Side-chain replacements in a nanobody against a DUF721 protein

Target, a DUF721 domain-containing protein from Thermodesulfobacterium: MFSFKEILKELNLPPEVKKSIIALELAQKNWEKVIHPDFFKKTKPYSFNHGTLVIEVPNHYYLQILSSQALEILERLESFAPSDLKPLFKNLKFIINPSLEKET

Starting nanobody: QVQLQESGGGLVQAGGSLRLSCAVSGITVSTSFMYWYRQAPGKQRELVAIILKTGFQYYADSAKGRFTISRDNTKNTVYLQMDNLKPEDTAVYYCNAQYGGTNYWGQGTQVTVSS

This is the structural model for those sequences.
Amino acid sequence: MFSFKEILKELNLPPEVKKSIIALELAQKNWEKVIHPDFFKKTKPYSFNHGTLVIEVPNHYYLQILSSQALEILERLESFAPSDLKPLFKNLKFIINPSLEKET
Amino acid sequence: QVQLQESGGGLVQAGGSLRLSCAVSGITVSTSFMYWYRQAPGKQRELVAIILKTGFQYYADSAKGRFTISRDNTKNTVYLQMDNLKPEDTAVYYCNAQYGGTNYWGQGTQVTVSS
Repeated sequence: MFSFKEILKELNLPPEVKKSIIALELAQKNWEKVIHPDFFKKTKPYSFNHGTLVIEVPNHYYLQILSSQALEILERLESFAPSDLKPLFKNLKFIINPSLEKET
Repeated sequence: QVQLQESGGGLVQAGGSLRLSCAVSGITVSTSFMYWYRQAPGKQRELVAIILKTGFQYYADSAKGRFTISRDNTKNTVYLQMDNLKPEDTAVYYCNAQYGGTNYWGQGTQVTVSS
């Protein structure tokens, strides 16, 4: 999407904030392709800072499973990154939000 | 003439909710970058939330999970739904529009959260 990155050039924001917006938008719109189908509905990208994507998971079971898949998740995320921003996704962090267990 | 008018501020107890509105005239919210900022006394103005022309929403860490930015293109209005309010959310909240390289500001609306 050549226009999203171009749109962000107009914003009067620090470069780190712009990078966070790009990374979060890429993660959100591609989430079904990044996270295994059994798990994506109760997980979501939460924040991005300095190469680290923080992912919300509903419980420790999800945390263990997704942590075991961290390399594959990073590779899928990075495949969506614009080449001039690579490497964009360098690390994952997981946080537990139990309210996600109730989502339908 | 571009005008932004905030409303919906007030006094609320901690844990409560408020919905701020920003009525816009002179430009179209769906073709603008729309922001909410806030400024507490003696502090620098800080970004709270953005809704991009595409509809993509971004939130500062202090707002994430509690605040929701949205827009109603038929009313040319932007909203900030604020839930689970805390005393540290006390500030003047400003609506800002960026259109054609120019930034337009509202006058602000006071939000006061009591414990």

The site was a largely nonpolar helical surface (F4, I7, V17, I21, L24) with neighboring loop residues L11 and L13 and strand residue Y46. The binder initially met it mainly through CDR1 residues F33 and Y35 and CDR2 residues L52, F56 and Y58. Numbering is sequential along each chain and follows no antibody scheme. All structures were modeled, and every statement about binding is a prediction drawn from those models, with nothing measured.

1. Q98I, in CDR3, came out far behind the starting design in the prediction. The binder's Q98 had hydrogen-bonded to the backbone of target E10, and the candidate had no reliable pose. An isoleucine side chain cannot make that bond, which may have mattered in this arrangement.

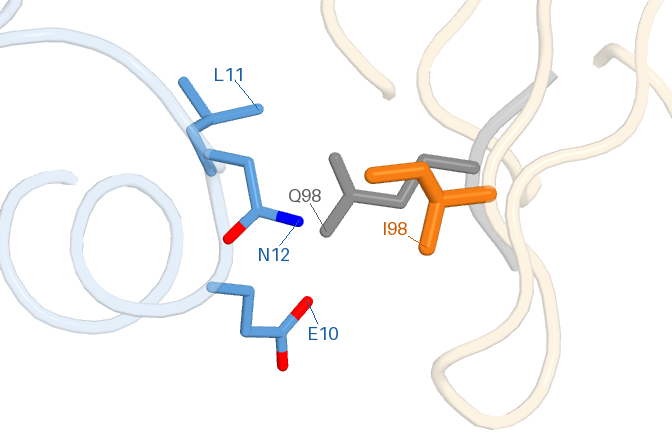
Q98I overlaid on the earlier pose near target E10, L11 and N12, with the old side chain gray, the new one orange and target residues blue. Each close-up shows one of several predicted models, with close polar atoms joined by dashes; a bond that most other predictions lack is treated as absent in the text.

2. F56K was predicted to be strongly deleterious. The binder's F56 had lain against target F4, I21, L24, E25 and Q28, whereas the lysine version could not be placed with confidence. A flexible, charged chain was probably a poor substitute for a ring on this largely nonpolar patch.

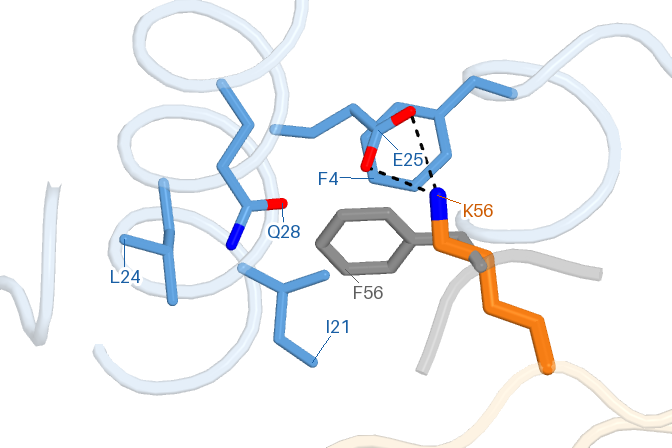
F56K beside target F4, I21, L24, E25 and Q28.

3. With F56L/Y58V, predicted binding was greatly reduced. The binder's Y58 had covered target V17, S20, I21 and L24, next to the F56 patch. Shrinking both rings left no dependable pose, perhaps through lost helix coverage, though their effects could not be separated.

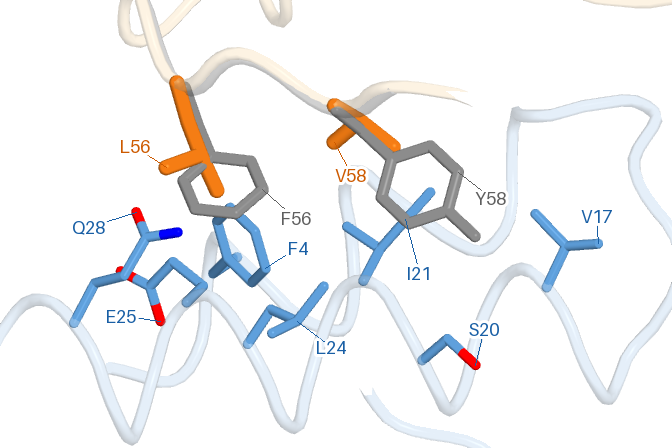
F56L/Y58V overlaid on the earlier pose near target F4, V17, I21 and L24.

4. F33E was predicted to be beneficial and gave the new working design. The glutamate kept the ring's contacts with target I7 and L11 but not E10. Binder K53 exchanged its salt bridge to E10 for contact with I7, and binder L52 left L11. These changes did not readily explain the gain.

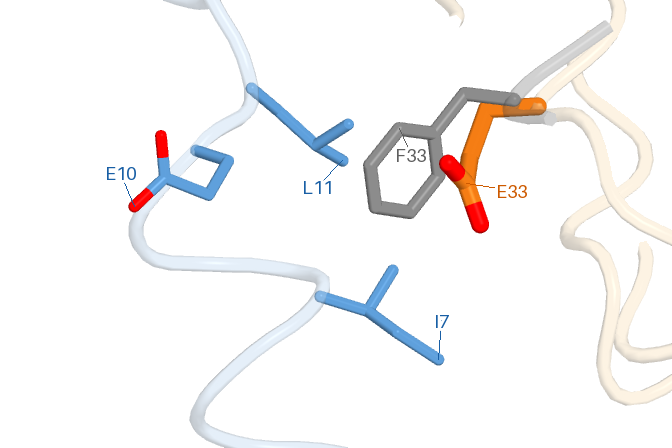
F33E beside target I7, E10 and L11.

5. L52N came out behind in the prediction. Both side chains touched target F4, but the pose shifted. Binder E33 moved from target L11 to F4, Y35 reached L11, framework L47 replaced I50 against target L13, and K53 left I7. This rearrangement apparently did not pay on its own.

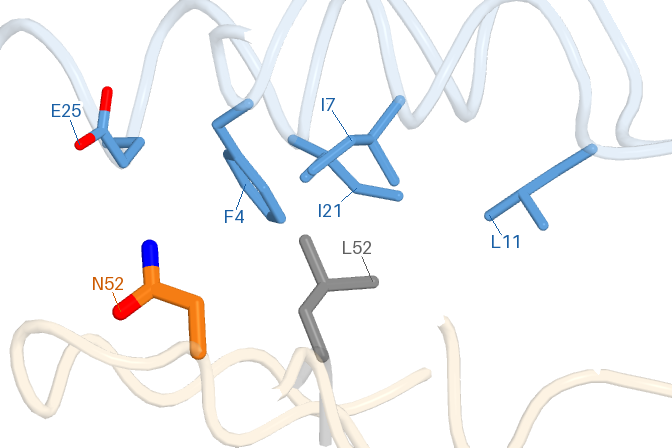
L52N among target F4, I7, L11, I21 and E25.

6. L52N/Y58W improved predicted binding, and both replacements entered the working design. The pose shifted as before, with binder N52 still against target F4. W58 kept tyrosine's contacts with target V17, S20 and I21, gave up L24 and hydrogen-bonded to S20. Since L52N alone had lost ground, tryptophan made the difference, plausibly by combining a broad ring with a hydrogen-bond donor.

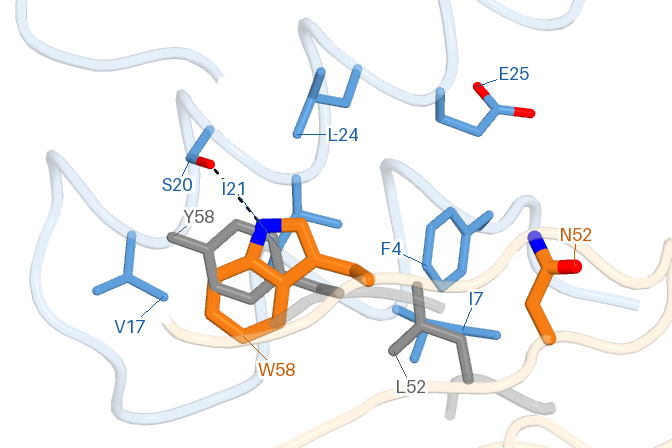
L52N/Y58W near target F4, V17, S20, I21 and L24.

7. T102V was predicted to be highly damaging. The binder's T102 had made no consistent contact with the target, yet the candidate lacked a credible pose. The contacts offered no explanation, although losing the hydroxyl might have disturbed CDR3.

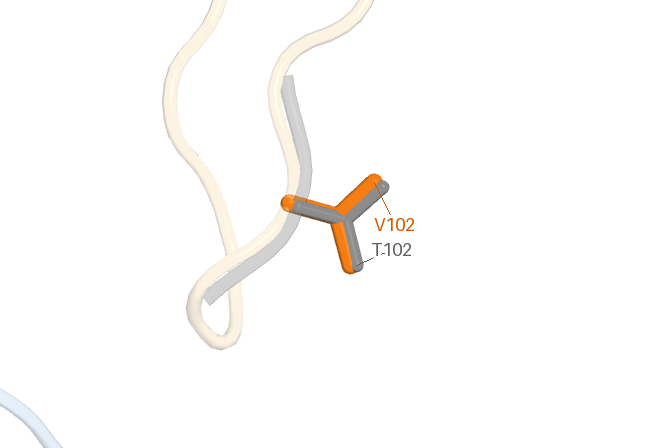
T102V overlaid on the earlier pose, with no target residue near enough to draw.

8. Y35F/K53R/F56L/N103L fell far behind in the prediction. In the working design, binder Y35 rested on target L11, K53 grazed M1 and F2, and N103 grazed L11, while F56 covered F4, L24, E25 and Q28. No trustworthy pose remained. Removal of the F56 ring was a suspect, but the combination could not establish that.

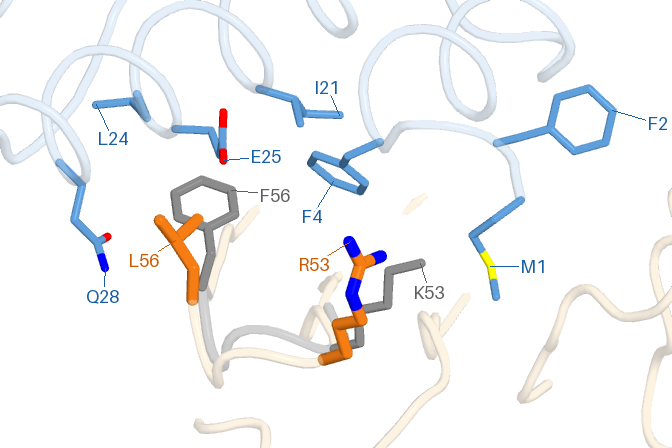
K53R and F56L overlaid on the earlier pose near target M1, F2, F4 and L24.

9. Y35F alone was predicted to be advantageous and was carried forward. The ring stayed against target L11, while binder F56 lost contact with Q28. Dropping the hydroxyl probably suited the nonpolar leucine, and the result showed how a useful replacement could be hidden in a losing combination.

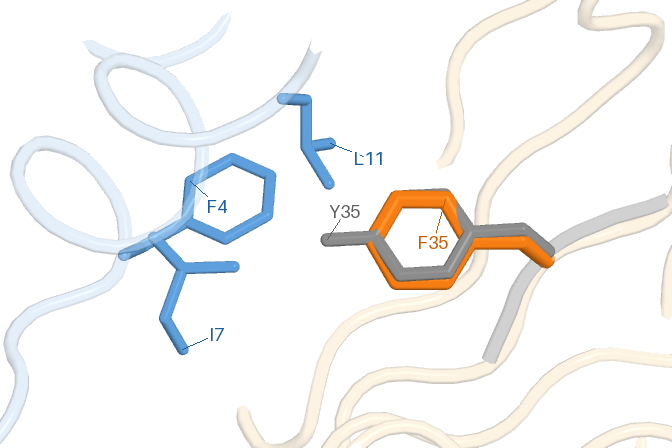
Y35F beside target F4, I7 and L11.

10. F56L sharply reduced predicted binding. Leucine still touched target F4, L24 and E25, and binder N52 gained a hydrogen bond to E25. However, binder W58 no longer rested against S20, and framework K64 lost its hydrogen bond to the backbone of target Y46. The flat phenyl ring may have seated the wider interface in a way leucine could not.

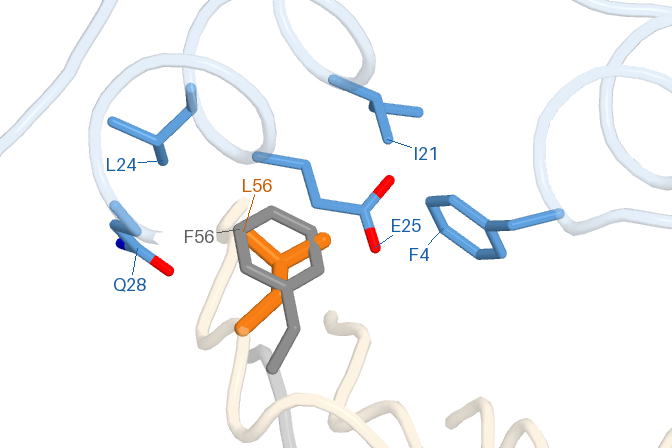
F56L beside target F4, I21, L24, E25 and Q28.

11. F35Y/N52T was predicted to be deleterious. The two binder positions kept their respective partners, target L11 and F4. Binder F56 regained Q28, and E33 lost I7. Restoring the hydroxyl reversed the favorable change of candidate 9 and might have accounted for the decline, leaving threonine's effect uncertain.

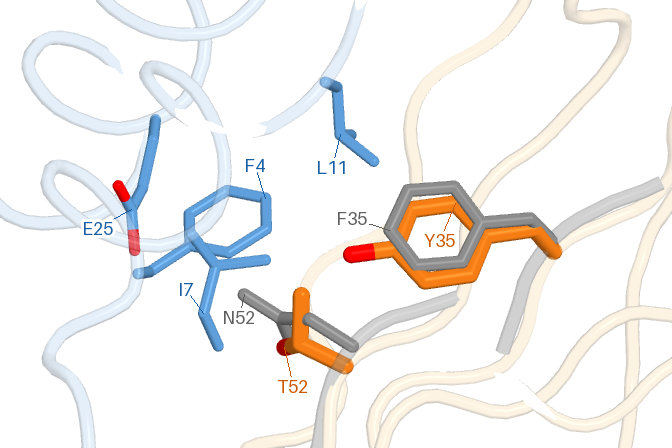
F35Y/N52T near target F4, I7, L11 and E25.

12. For F35R/F56W, the prediction was far behind the working design, and no pose was convincing. Arginine introduced a charge where the binder had met target L11, and tryptophan added bulk where it had met F4, L24 and E25. Either could have disrupted the fit.

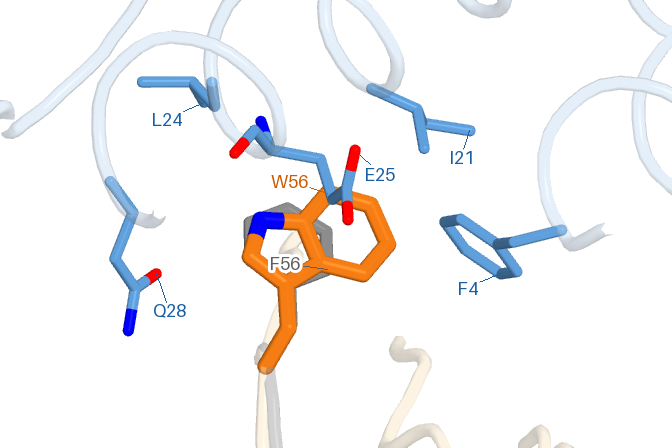
F56W overlaid on the earlier pose near target F4, I21, L24, E25 and Q28.

13. I50K/N52L/K53T/G101S was predicted to be severely damaging. Binder I50 had nestled against target F4 and I21, N52 had touched F4, and K53 and G101 had only brushed F2. The candidate could not be positioned reliably. Burying lysine at position 50 was a plausible cause, though it was not tested alone.

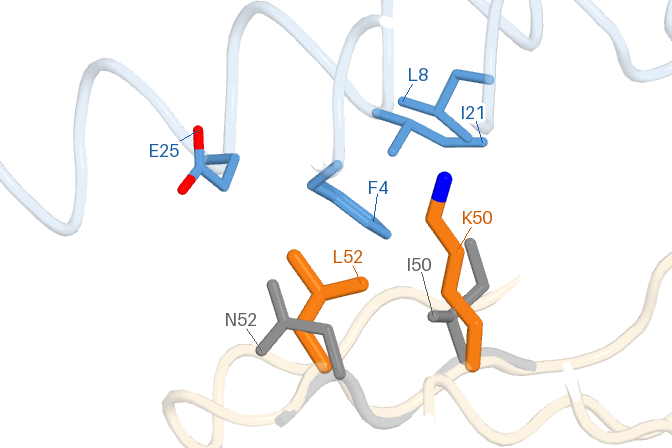
I50K and N52L overlaid on the earlier pose near target F4, L8, I21 and E25.

14. Under F56Y, predicted binding was much reduced. Tyrosine retained target F4 and E25 and reached Q28, but lost L24. The added hydroxyl may have displaced the ring from that leucine. Together with the other replacements here, this suggested a need for both phenylalanine's shape and its nonpolar character.

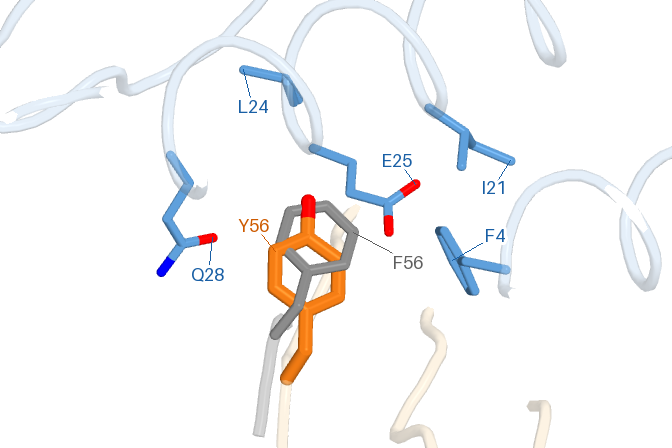
F56Y beside target F4, I21, L24, E25 and Q28.

15. F35Y/I50V/N52H/K53F came out well behind in the prediction, by a large margin and without a secure pose. It restored the hydroxyl near target L11, shortened the side chain against F4 and I21, and put rings at binder positions that had touched F4 and skimmed F2. The large loss could not be assigned to any one replacement.

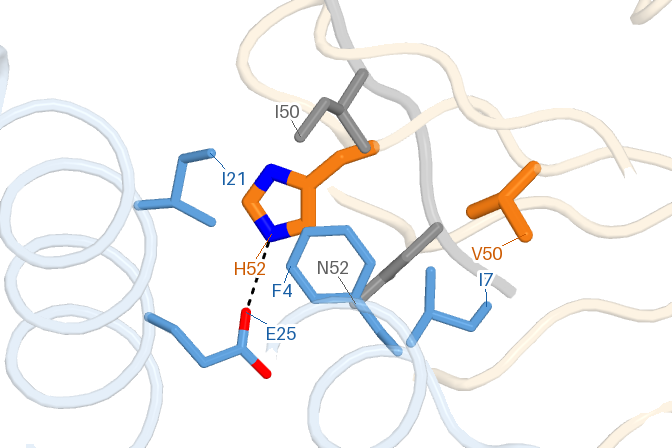
I50V and N52H near target F4, I7, I21 and E25.

16. T31D/Q98I/G101Q/N103Q came out ahead in the prediction and became the working design. Binder I98 kept glutamine's contact with target I7 and added L11. Q101 settled against F2, which glycine had only skimmed, and F56 regained Q28. Q103 brushed L11, while position 31 still had no steady partner. Unlike in candidate 1, Q98 had been resting against I7 rather than bonding to E10, so isoleucine may now have suited its surroundings. No replacement could be credited individually.

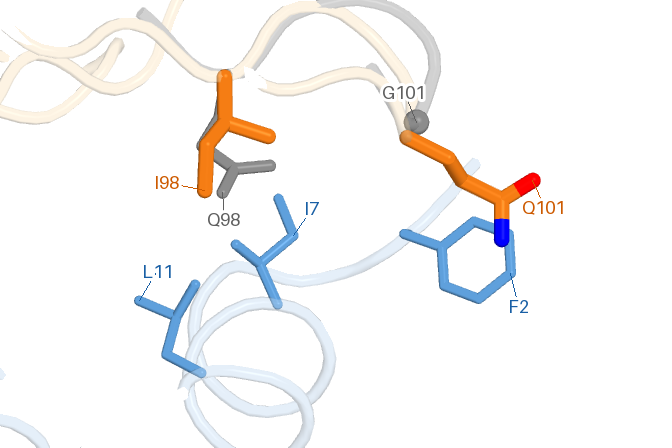
Q98I and G101Q beside target F2, I7 and L11.

Candidate 16 was the best design overall, far ahead of the start in the prediction and with a confidently modeled interface. It carried T31D/F33E/Y35F/L52N/Y58W/Q98I/G101Q/N103Q.

Final sequence: QVQLQESGGGLVQAGGSLRLSCAVSGITVSDSEMFWYRQAPGKQRELVAIINKTGFQWYADSAKGRFTISRDNTKNTVYLQMDNLKPEDTAVYYCNAIYGQTQYWGQGTQVTVSS

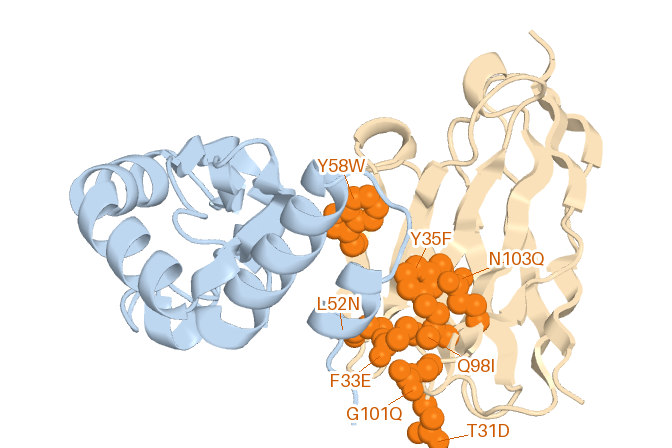
The final complex, with the target pale blue, the binder pale orange and side chains that differ from the start as orange spheres.

The predictions favored a binder that covered the target's nonpolar surface with closely fitted side chains. They preferred phenylalanine at binder position 56 against target F4 and L24, tryptophan at 58 along V17 and I21 with a hydrogen bond to S20, and phenylalanine at 35 against L11. The best model also placed aliphatic binder residues I50 against F4 and I21, L47 against L13, and I98 against I7 and L11. Polar E33, N52 and Q101 lay around target F2, F4 and I7, and binder K64 met Y46 and S47.

The predictions disfavored lysine, leucine or tyrosine at binder position 56, a hydroxyl on the ring at 35, and valine at 102. Positive charge at 35 or 50 was suspect but appeared only in combinations. N52 and I98 each lost ground alone and belonged in the favored design only alongside other replacements.